User: What chemical problem does this site on the DfsB family protein from Paracoccaceae bacterium pose for a 74-residue minibinder?

Target: MPATSKAELIVRTEADYPKLRSVIDTIPAAQALRPREDETLINDVVAHRAHWITLFLGWYADGQAGREVHFPAPGHNWGRLKAYNAALRAEQERLDWDAARAMLDAQQRALMGFLEARNEQDLHGGPMKGARDDWRAGRWAEAAGPSHYRSALKWIRACLREDSALSG

Starting binder: MREDLRRLFEEFKRVLIEVADTGKGKEEYAAIMRLIDERGLFDELDEFVDNNEGIGPPLREKYLDKRDEVRENR

Structure prediction before any mutation:
């Protein structure tokens, strides 16, 4: 069930982030940079969560300014998301493990600041400006933040279980 | 994942994206969601959606909302 209030959304965002952080802070850089079968790294998944918070904050800012909002980004649509992610990785050179975790922490702080600075009407009062649907800004924030942290943690734990089985 | 499930879930993904990008295909989306429910495949589809970079966080959340709606209407 999605959060229906500012207070609930803040509680979830504050609760889910430390759960993810406590796991990734135990992972050595070599393990975080280890390619999986699909060439994805734990490092990539962490940087990906930070990036989606950046995207959300940008969508909100554009909508509030009366600028056109491009989902997920200019020149792309949801059907082109894999191409977008591939171009992003090629353009940005892969961050090291410390940098990826620092970026996630910075984006968590930005998201918390964003939530705390807005009232209930801003977050849940009506559709986010510039969006093509009826989702409120709080719903977009939940998708980019706490919900996305939970899916990352699930995937990362599976990687750690696989690594433990191989070393045993 | 079995190949028949992969084909079904790729079709689900195509329809979800079409609805998100164009607003068209809502009846097709409802029909495929009912089929998935009738076959008892939501746990498998959850995993497919969670690990799919081609879907993204907002569309994943839209799926979860529809799944919960379908479950409540049984």
């Amino acid at each position: 069930m999605p959060a229906t209030s500012k207070a609930e959304l803040i509680v979830r965002t504050e609760a889910d982030y430390p759960k993810l952080r406590s796991v990734i802070d135990t992972i050595p850089a070599a393990q975080a940079l280890r390619p999986r079968e699909d060439e994805t790294l734990i490092n990539d998944v962490v940087a990906h969560r930070a990036h989606w918070i950046t995207l959300f904050l940008g969508w909100y800012a554009d909508g509030q300014a009366g600028r056109e909002v491009h989902f997920p980004a200019p020149g792309h649509n949801w059907g082109r998301l894999k191409a977008y992610n591939a171009a992003l990785r090629a353009e940005q050179e892969r961050l090291d493990w410390d940098a990826a975790r620092a970026m996630l922490d910075a984006q968590q702080r930005a998201l918390m600041g964003f939530l705390e600075a807005r009232n209930e009407q801003d977050l849940h009062g009506g559709p986010m400006k510039g969006a093509r649907d009826d989702w409120r800004a709080g719903r977009w924030a939940e998708a980019a933040g706490p919900s996305h942290y939970r899916s990352a943690l699930k995937w990362i734990r599976a990687c750690l279980r696989e690594d433990s089985a191989l070393s045993g | 994942m079995r190949e028949d499930l992969r084909r079904l879930f790729e079709e689900f993904k195509r329809v979800l994206i079409e609805v998100a990008d164009t607003g068209k295909g809502k009846e097709e989306y409802a029909a495929i969601m009912r089929l998935i429910d009738e076959r008892g495949l939501f746990d498998e589809l959850d995993e497919f959606v969670d690990n799919n970079e081609g879907i993204g966080p907002p569309l994943r959340e839209k799926y979860l909302d529809k799944r919960d709606e379908v479950r409540e209407n049984r």

Expert: The site mixes tryptophans, whose broad rings invite nonpolar contact, with charged and polar side chains that need partners when they lose water. A binder has to accommodate both, and here it does so mainly with its first and fourth helices and the stretch leading into the fourth. All structures and binding outcomes discussed are computed estimates, not measurements. Each mutant is compared with the parent sequence, meaning the best binder design so far.

User: What happens with D50R, P58Y, R60K and K62P together?

Expert: The binder's Asp50 forms a salt bridge with the target's Lys154, and Pro58 nestles among target Trp52, Trp59, Trp78 and Trp140. Arg60 hydrogen-bonds to target Ser147, while Lys62 pairs with target Asp133 and lies against Trp135. The mutant is predicted to bind far worse. Tyr58 reaches more target residues, but both salt bridges and the hydrogen bond disappear. Those losses may matter, as may a proline inside the fourth helix, though no single change can be blamed.

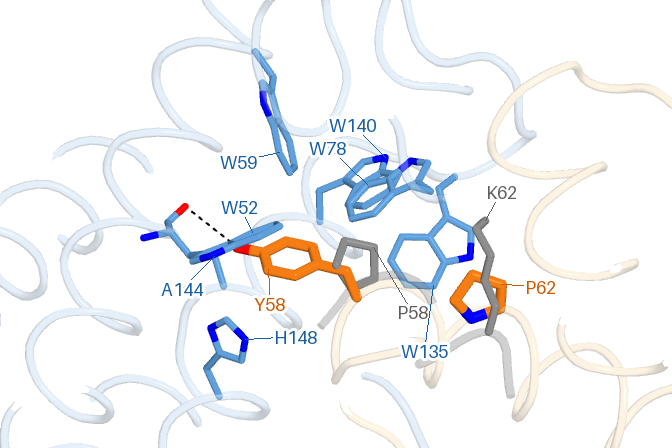
P58Y and K62P near target Trp52, Trp59, Trp78, Trp135 and Trp140, with old side chains gray, new ones orange and target residues blue. Each close-up shows one of several predicted models, with close polar atoms joined by dashes; some don't hold up in repeat predictions, and the text doesn't count them.

User: How about I55E, in the loop before the fourth helix?

Expert: Ile55 only grazes the target's Leu81. Predicted binding is essentially unchanged. Glutamate makes the same faint contact, suggesting that little depends on a nonpolar side chain here.

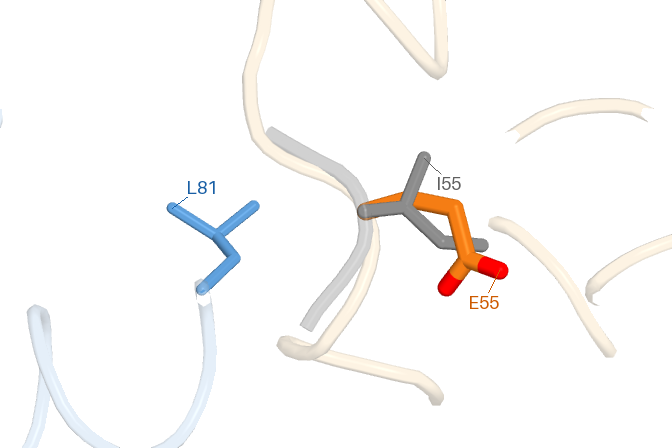
I55E beside target Leu81.

User: And K13Y, D21Y, I55W and P57L combined?

Expert: Lys13 has no lasting target contact, and Ile55 just brushes target Leu81. Asp21 rests against target Asn77 and Trp78 and hydrogen-bonds to the backbone of Trp78 and Gly79, while Pro57 meets target Trp52, Ala143 and His148. The calculation strongly disfavors this mutant and finds no reliable binding arrangement. Crowding or loss of the aspartate's hydrogen bonds could be responsible, but the effects cannot be separated.

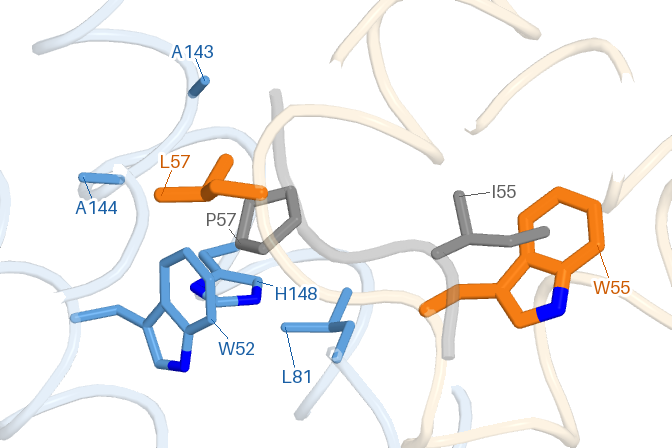
P57L and I55W with target Trp52, Leu81, Ala143 and His148.

User: What does D65N do?

Expert: Asp65, on the fourth helix, forms a salt bridge with the target's Arg139. Predicted binding is greatly reduced, and the binder's placement becomes uncertain. Asparagine is nearly the same size but neutral, so the negative charge probably matters here.

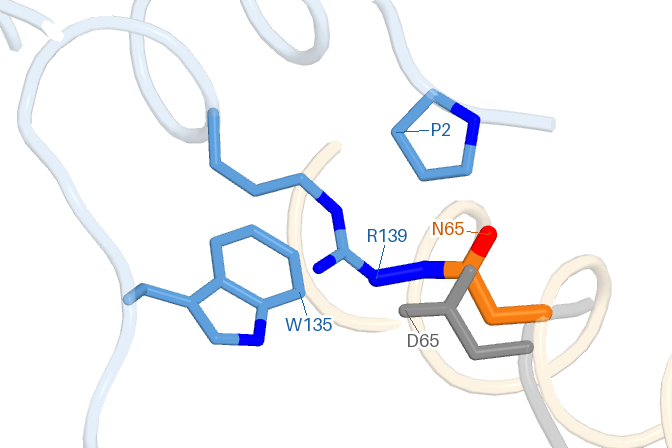
D65N with target Pro2, Trp135 and Arg139.

User: How does I17F fare on the first helix?

Expert: Ile17 sits against the target's Trp78 and Gly79. The mutant is a much poorer predicted binder, with no dependable model of the complex. Phenylalanine is also nonpolar, so its larger, rigid ring may simply not fit where the branched isoleucine does.

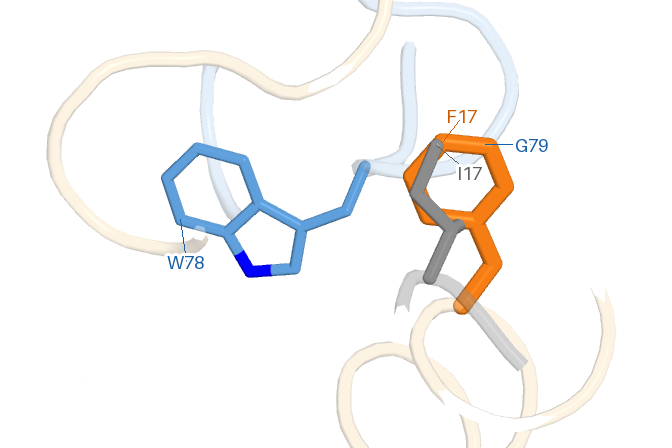
I17F next to target Trp78 and Gly79.

User: What about N51E?

Expert: Asn51, on the third helix, makes only glancing contact with the target's Trp155. The calculation rates the mutant about level with the parent sequence. Glu51 finds no consistent partner, so this position appears peripheral.

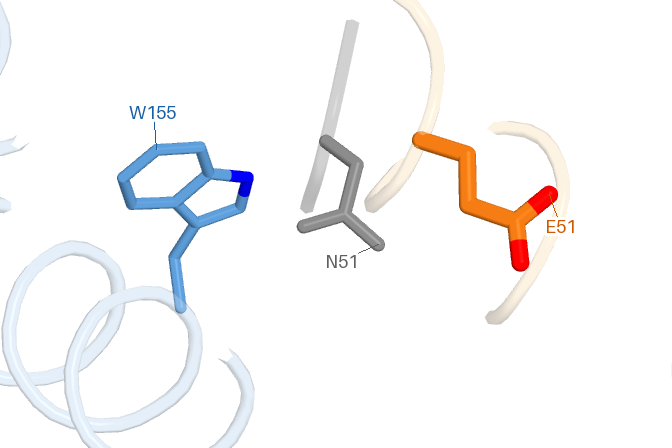
N51E near target Trp155.

User: Suppose N52M, L59V, K62F and D68E come together?

Expert: The binder's Asn52 has no regular target contact, and Asp68 scarcely reaches target Met1. Leu59 leans on target Trp78, and Lys62 engages target Asp133 and Trp135. This mutant is predicted to bind much worse, and no trustworthy docked structure emerges. Phenylalanine cannot make the lysine's salt bridge, and valine is shorter and less suited to helices than leucine, but neither explanation is tested alone.

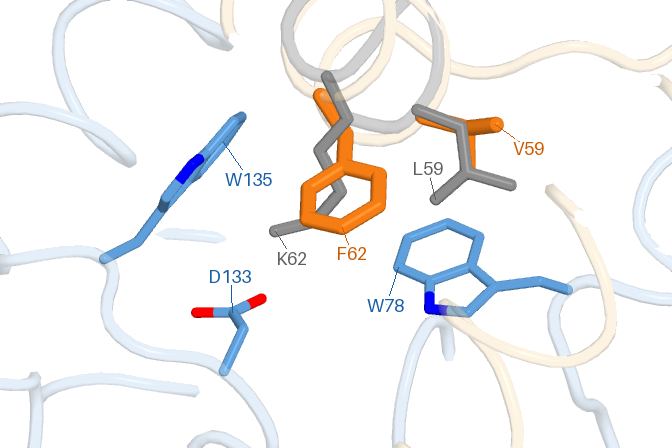
K62F and L59V with target Trp78, Asp133 and Trp135.

User: What is the effect of E47D?

Expert: Glu47, on the third helix, has no stable partner on the target. The change is favored by the calculation and enters the parent sequence. Asp47 forms a salt bridge with the target's Lys154, which binder Asp50 also engages. Elsewhere, binder Glu53 gains contact with target Lys82, and Pro58 with target Trp135. Since the charge is the same, the shorter side chain probably positions its carboxylate better.

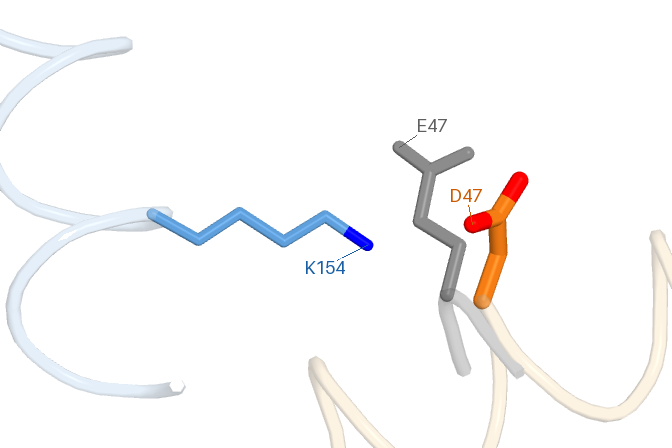
E47D and target Lys154.

User: And K24E, in the loop after the first helix?

Expert: Lys24 makes no persistent contact with the target. Predicted binding is sharply reduced. Glu24 has no partner either, and the newly gained contacts of binder Glu53 and Pro58 vanish. Reversing the charge might disturb the loop or longer-range electrostatics, but the contacts do not explain so large a drop.

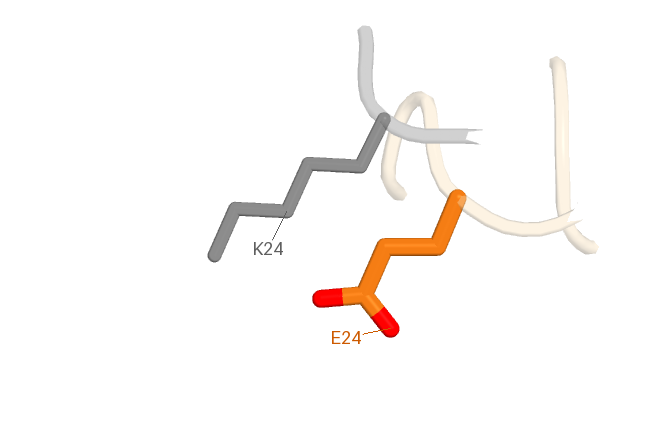
K24E, with no target residue close enough to be drawn.

User: How does A20T compare?

Expert: Ala20, on the first helix, lies against the target's Trp78. The mutant is a poorer predicted binder. Thr20 still touches that ring, but its branched, partly polar side chain probably suits both the helix and the close contact less well than a methyl group.

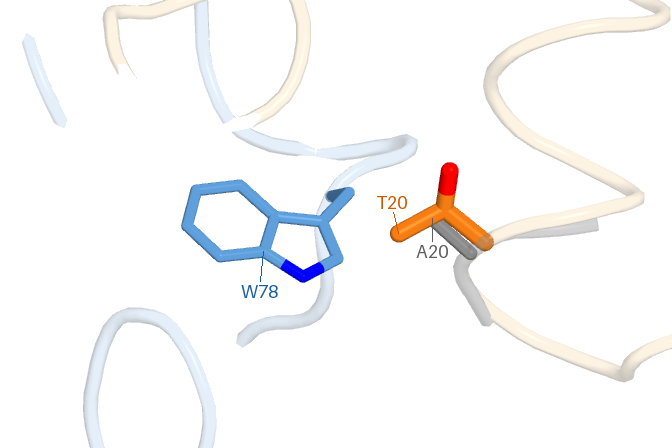
A20T against target Trp78.

User: What happens with E61D?

Expert: Glu61, on the fourth helix, contacts the target's Trp135 and Ala143, forms a salt bridge with Arg139 and hydrogen-bonds to Ser147. Predicted binding is improved, so the parent sequence now carries E47D and E61D. Asp61 keeps all these partners, perhaps holding them with a more compact, less flexible side chain. The same Glu53 and Pro58 contacts that vanish with K24E are lost here too, so they seem dispensable.

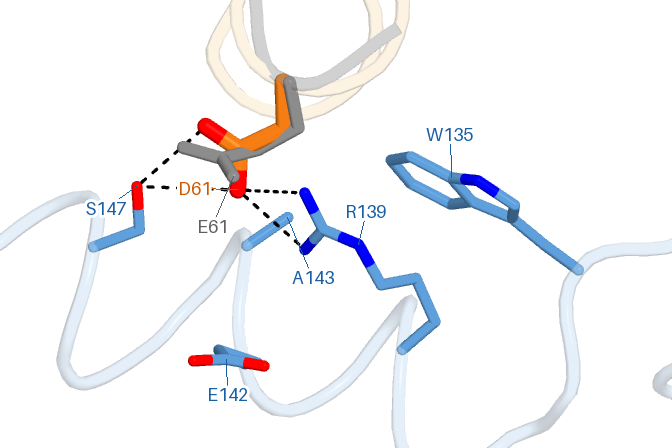
E61D among target Trp135, Arg139, Ala143 and Ser147.

User: What does the calculation make of I17D?

Expert: Ile17 offers a nonpolar surface to the target's Trp78 and Gly79. The change is heavily disfavored. Asp17 keeps no steady hold on the target, and a hydrogen bond from binder Asp65 to target Trp135 also goes. Taken with I17F, this suggests that the position needs both nonpolar character and the right shape.

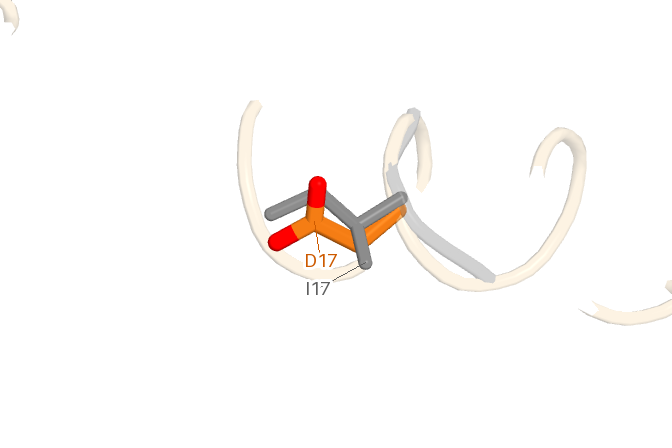
I17D, with the old binder laid onto the new pose and no target residue near enough to be drawn.

User: And D61N?

Expert: Asp61 bridges to the target's Arg139, hydrogen-bonds to Ser147 and touches Trp135 and Ala143. Predicted binding stays about the same, and the parent sequence keeps aspartate. Asn61 retains these partners, with a hydrogen bond to Arg139 replacing the salt bridge. Unlike at position 65, a compact hydrogen-bonding group seems sufficient without the charge.

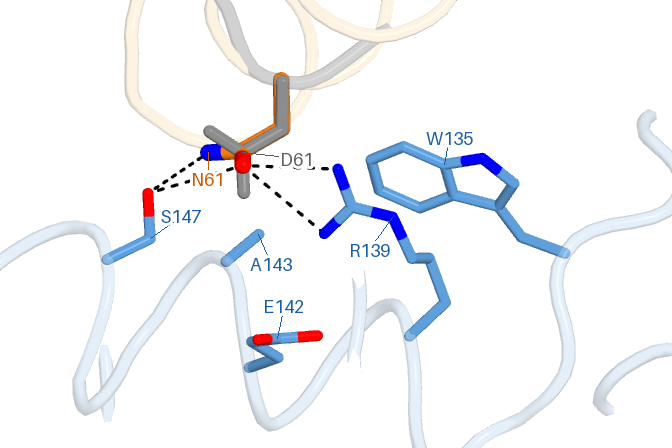
D61N with target Trp135, Arg139, Ala143 and Ser147.

User: How does D61H do at the same position?

Expert: It replaces that same aspartate linking the target's Arg139 and Ser147. The mutant is predicted to bind far worse. His61 touches target Trp135, Glu142 and Ala143 but bonds to neither Arg139 nor Ser147, and binder Asp65 loses its hydrogen bond to target Trp135. Because neutral asparagine is tolerated, the ring's bulk and bonding geometry are likelier causes than the missing charge.

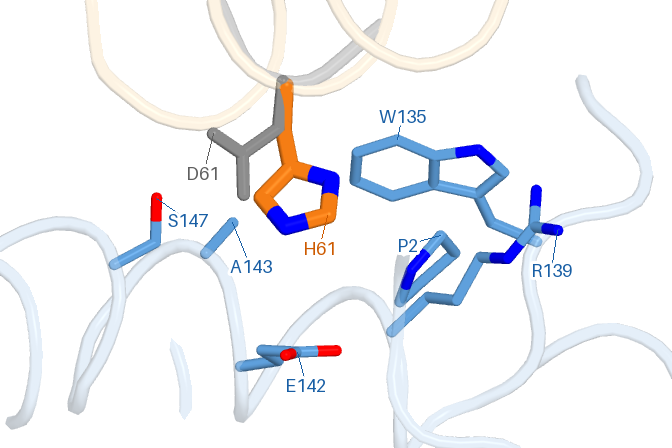
D61H amid target Trp135, Arg139, Glu142, Ala143 and Ser147.

User: What about K13E, A30E, G54D and R71K as a set?

Expert: Lys13, Ala30 and Arg71 have no sustained target contacts, and Gly54, in the loop, skims the target's Trp78, Leu81 and Lys82. This mutant is a better predicted binder, and all four changes join the parent sequence.

Asp54 lies against target Lys82 and hydrogen-bonds to Asn85, while the other new residues stay out of contact. Binder Glu53 trades its salt bridge with target Arg89 for one with Arg49, plus a hydrogen bond to His48. The contact of Ile17 with target Gly79 and the bond from Asp65 to target Trp135 are lost. G54D is a plausible contributor, but no mutant isolates it.

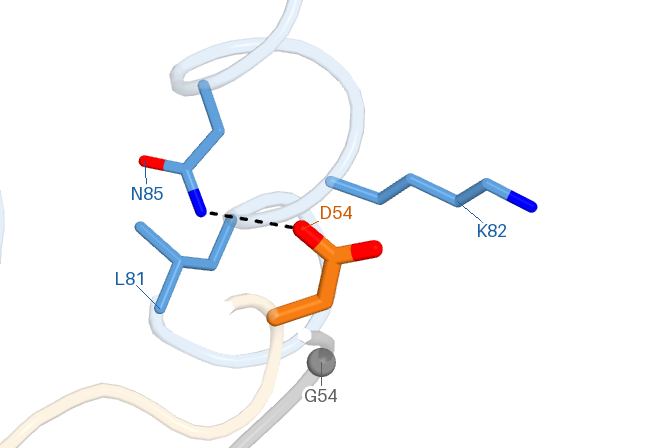
G54D beside target Leu81, Lys82 and Asn85.

User: How does E72A turn out?

Expert: Glu72, near the binder's C-terminus, only brushes the target's Met1. Predicted binding is effectively unchanged, so the change is not kept. Ala72 has no regular contact, and the glutamate probably contributes little.

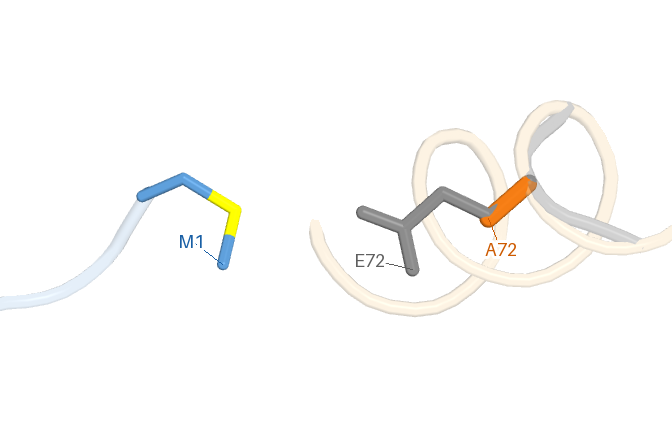
E72A near target Met1.

User: And R60Y?

Expert: Arg60, on the fourth helix, hydrogen-bonds to the target's Ser147 and rests on Ser151. The change is disfavored by the calculation. Tyr60 holds neither serine, and binder Asp47 loses its salt bridge to target Lys154. Binder Glu53 swings from target His48 and Arg49 back to Arg89, while Asp65 regains its bond to target Trp135. A stiff ring probably cannot follow arginine's flexible reach to the serines.

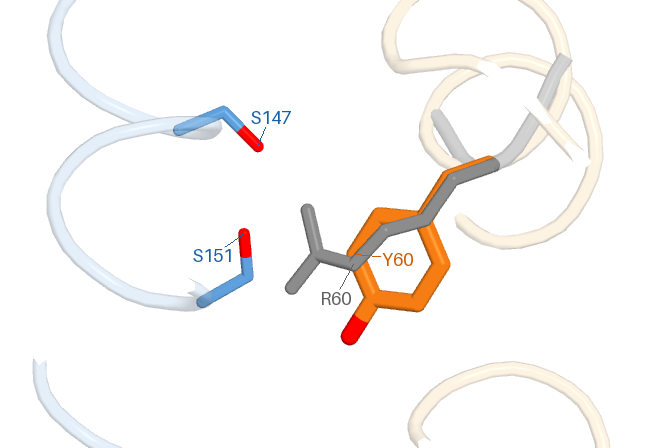
R60Y with target Ser147 and Ser151.

User: Which design comes out best overall?

Expert: The one carrying K13E, A30E, E47D, G54D, E61D and R71K. It is predicted to bind far better than the starting binder, and its interface is modelled with confidence.

Final binder: MREDLRRLFEEFERVLIEVADTGKGKEEYEAIMRLIDERGLFDELDDFVDNNEDIGPPLRDKYLDKRDEVKENR

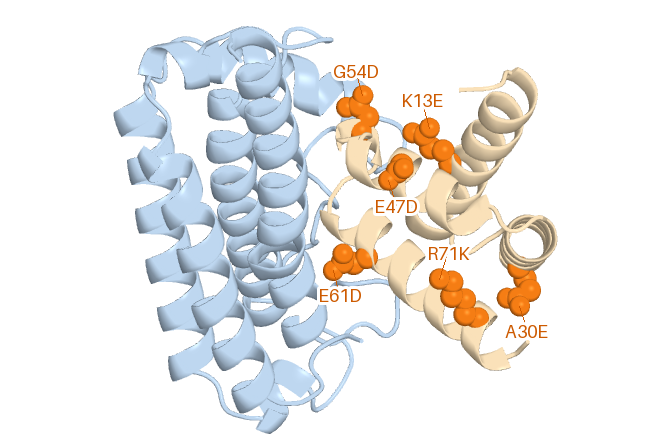
The whole final complex, with the target pale blue, the binder pale orange and side chains that differ from the start as orange spheres.

User: So what does this target want from a binder?

Expert: The predictions favor compact nonpolar side chains against its tryptophans. Binder Ile17, Ala20 and Leu59 cover target Trp78, Pro58 fills the tryptophan cluster, and Pro57 meets target Trp52 and His148.

Around that core, they favor short acidic or polar groups: binder Asp47 and Asp50 at target Lys154, Asp65 at target Arg139, and aspartate or asparagine at position 61 between target Arg139 and Ser147. Binder Asp21 holds the backbone of target Trp78 and Gly79, and Glu53 and Asp54 serve target His48, Arg49, Lys82 and Asn85. Basic side chains have a place too, with binder Arg60 at target Ser147 and Lys62 at target Asp133. Support is firmest for positions 17, 20, 47, 60, 61 and 65, which are changed singly, while the others rest on modelled contacts and combined changes.

The calculation disfavors rings at binder positions 17, 60 and 61, aspartate at 17, threonine at 20, loss of the charge at 65 and, for unclear reasons, glutamate at 24. The peripheral positions 51, 55 and 72 tolerate the changes tried, with no predicted gain.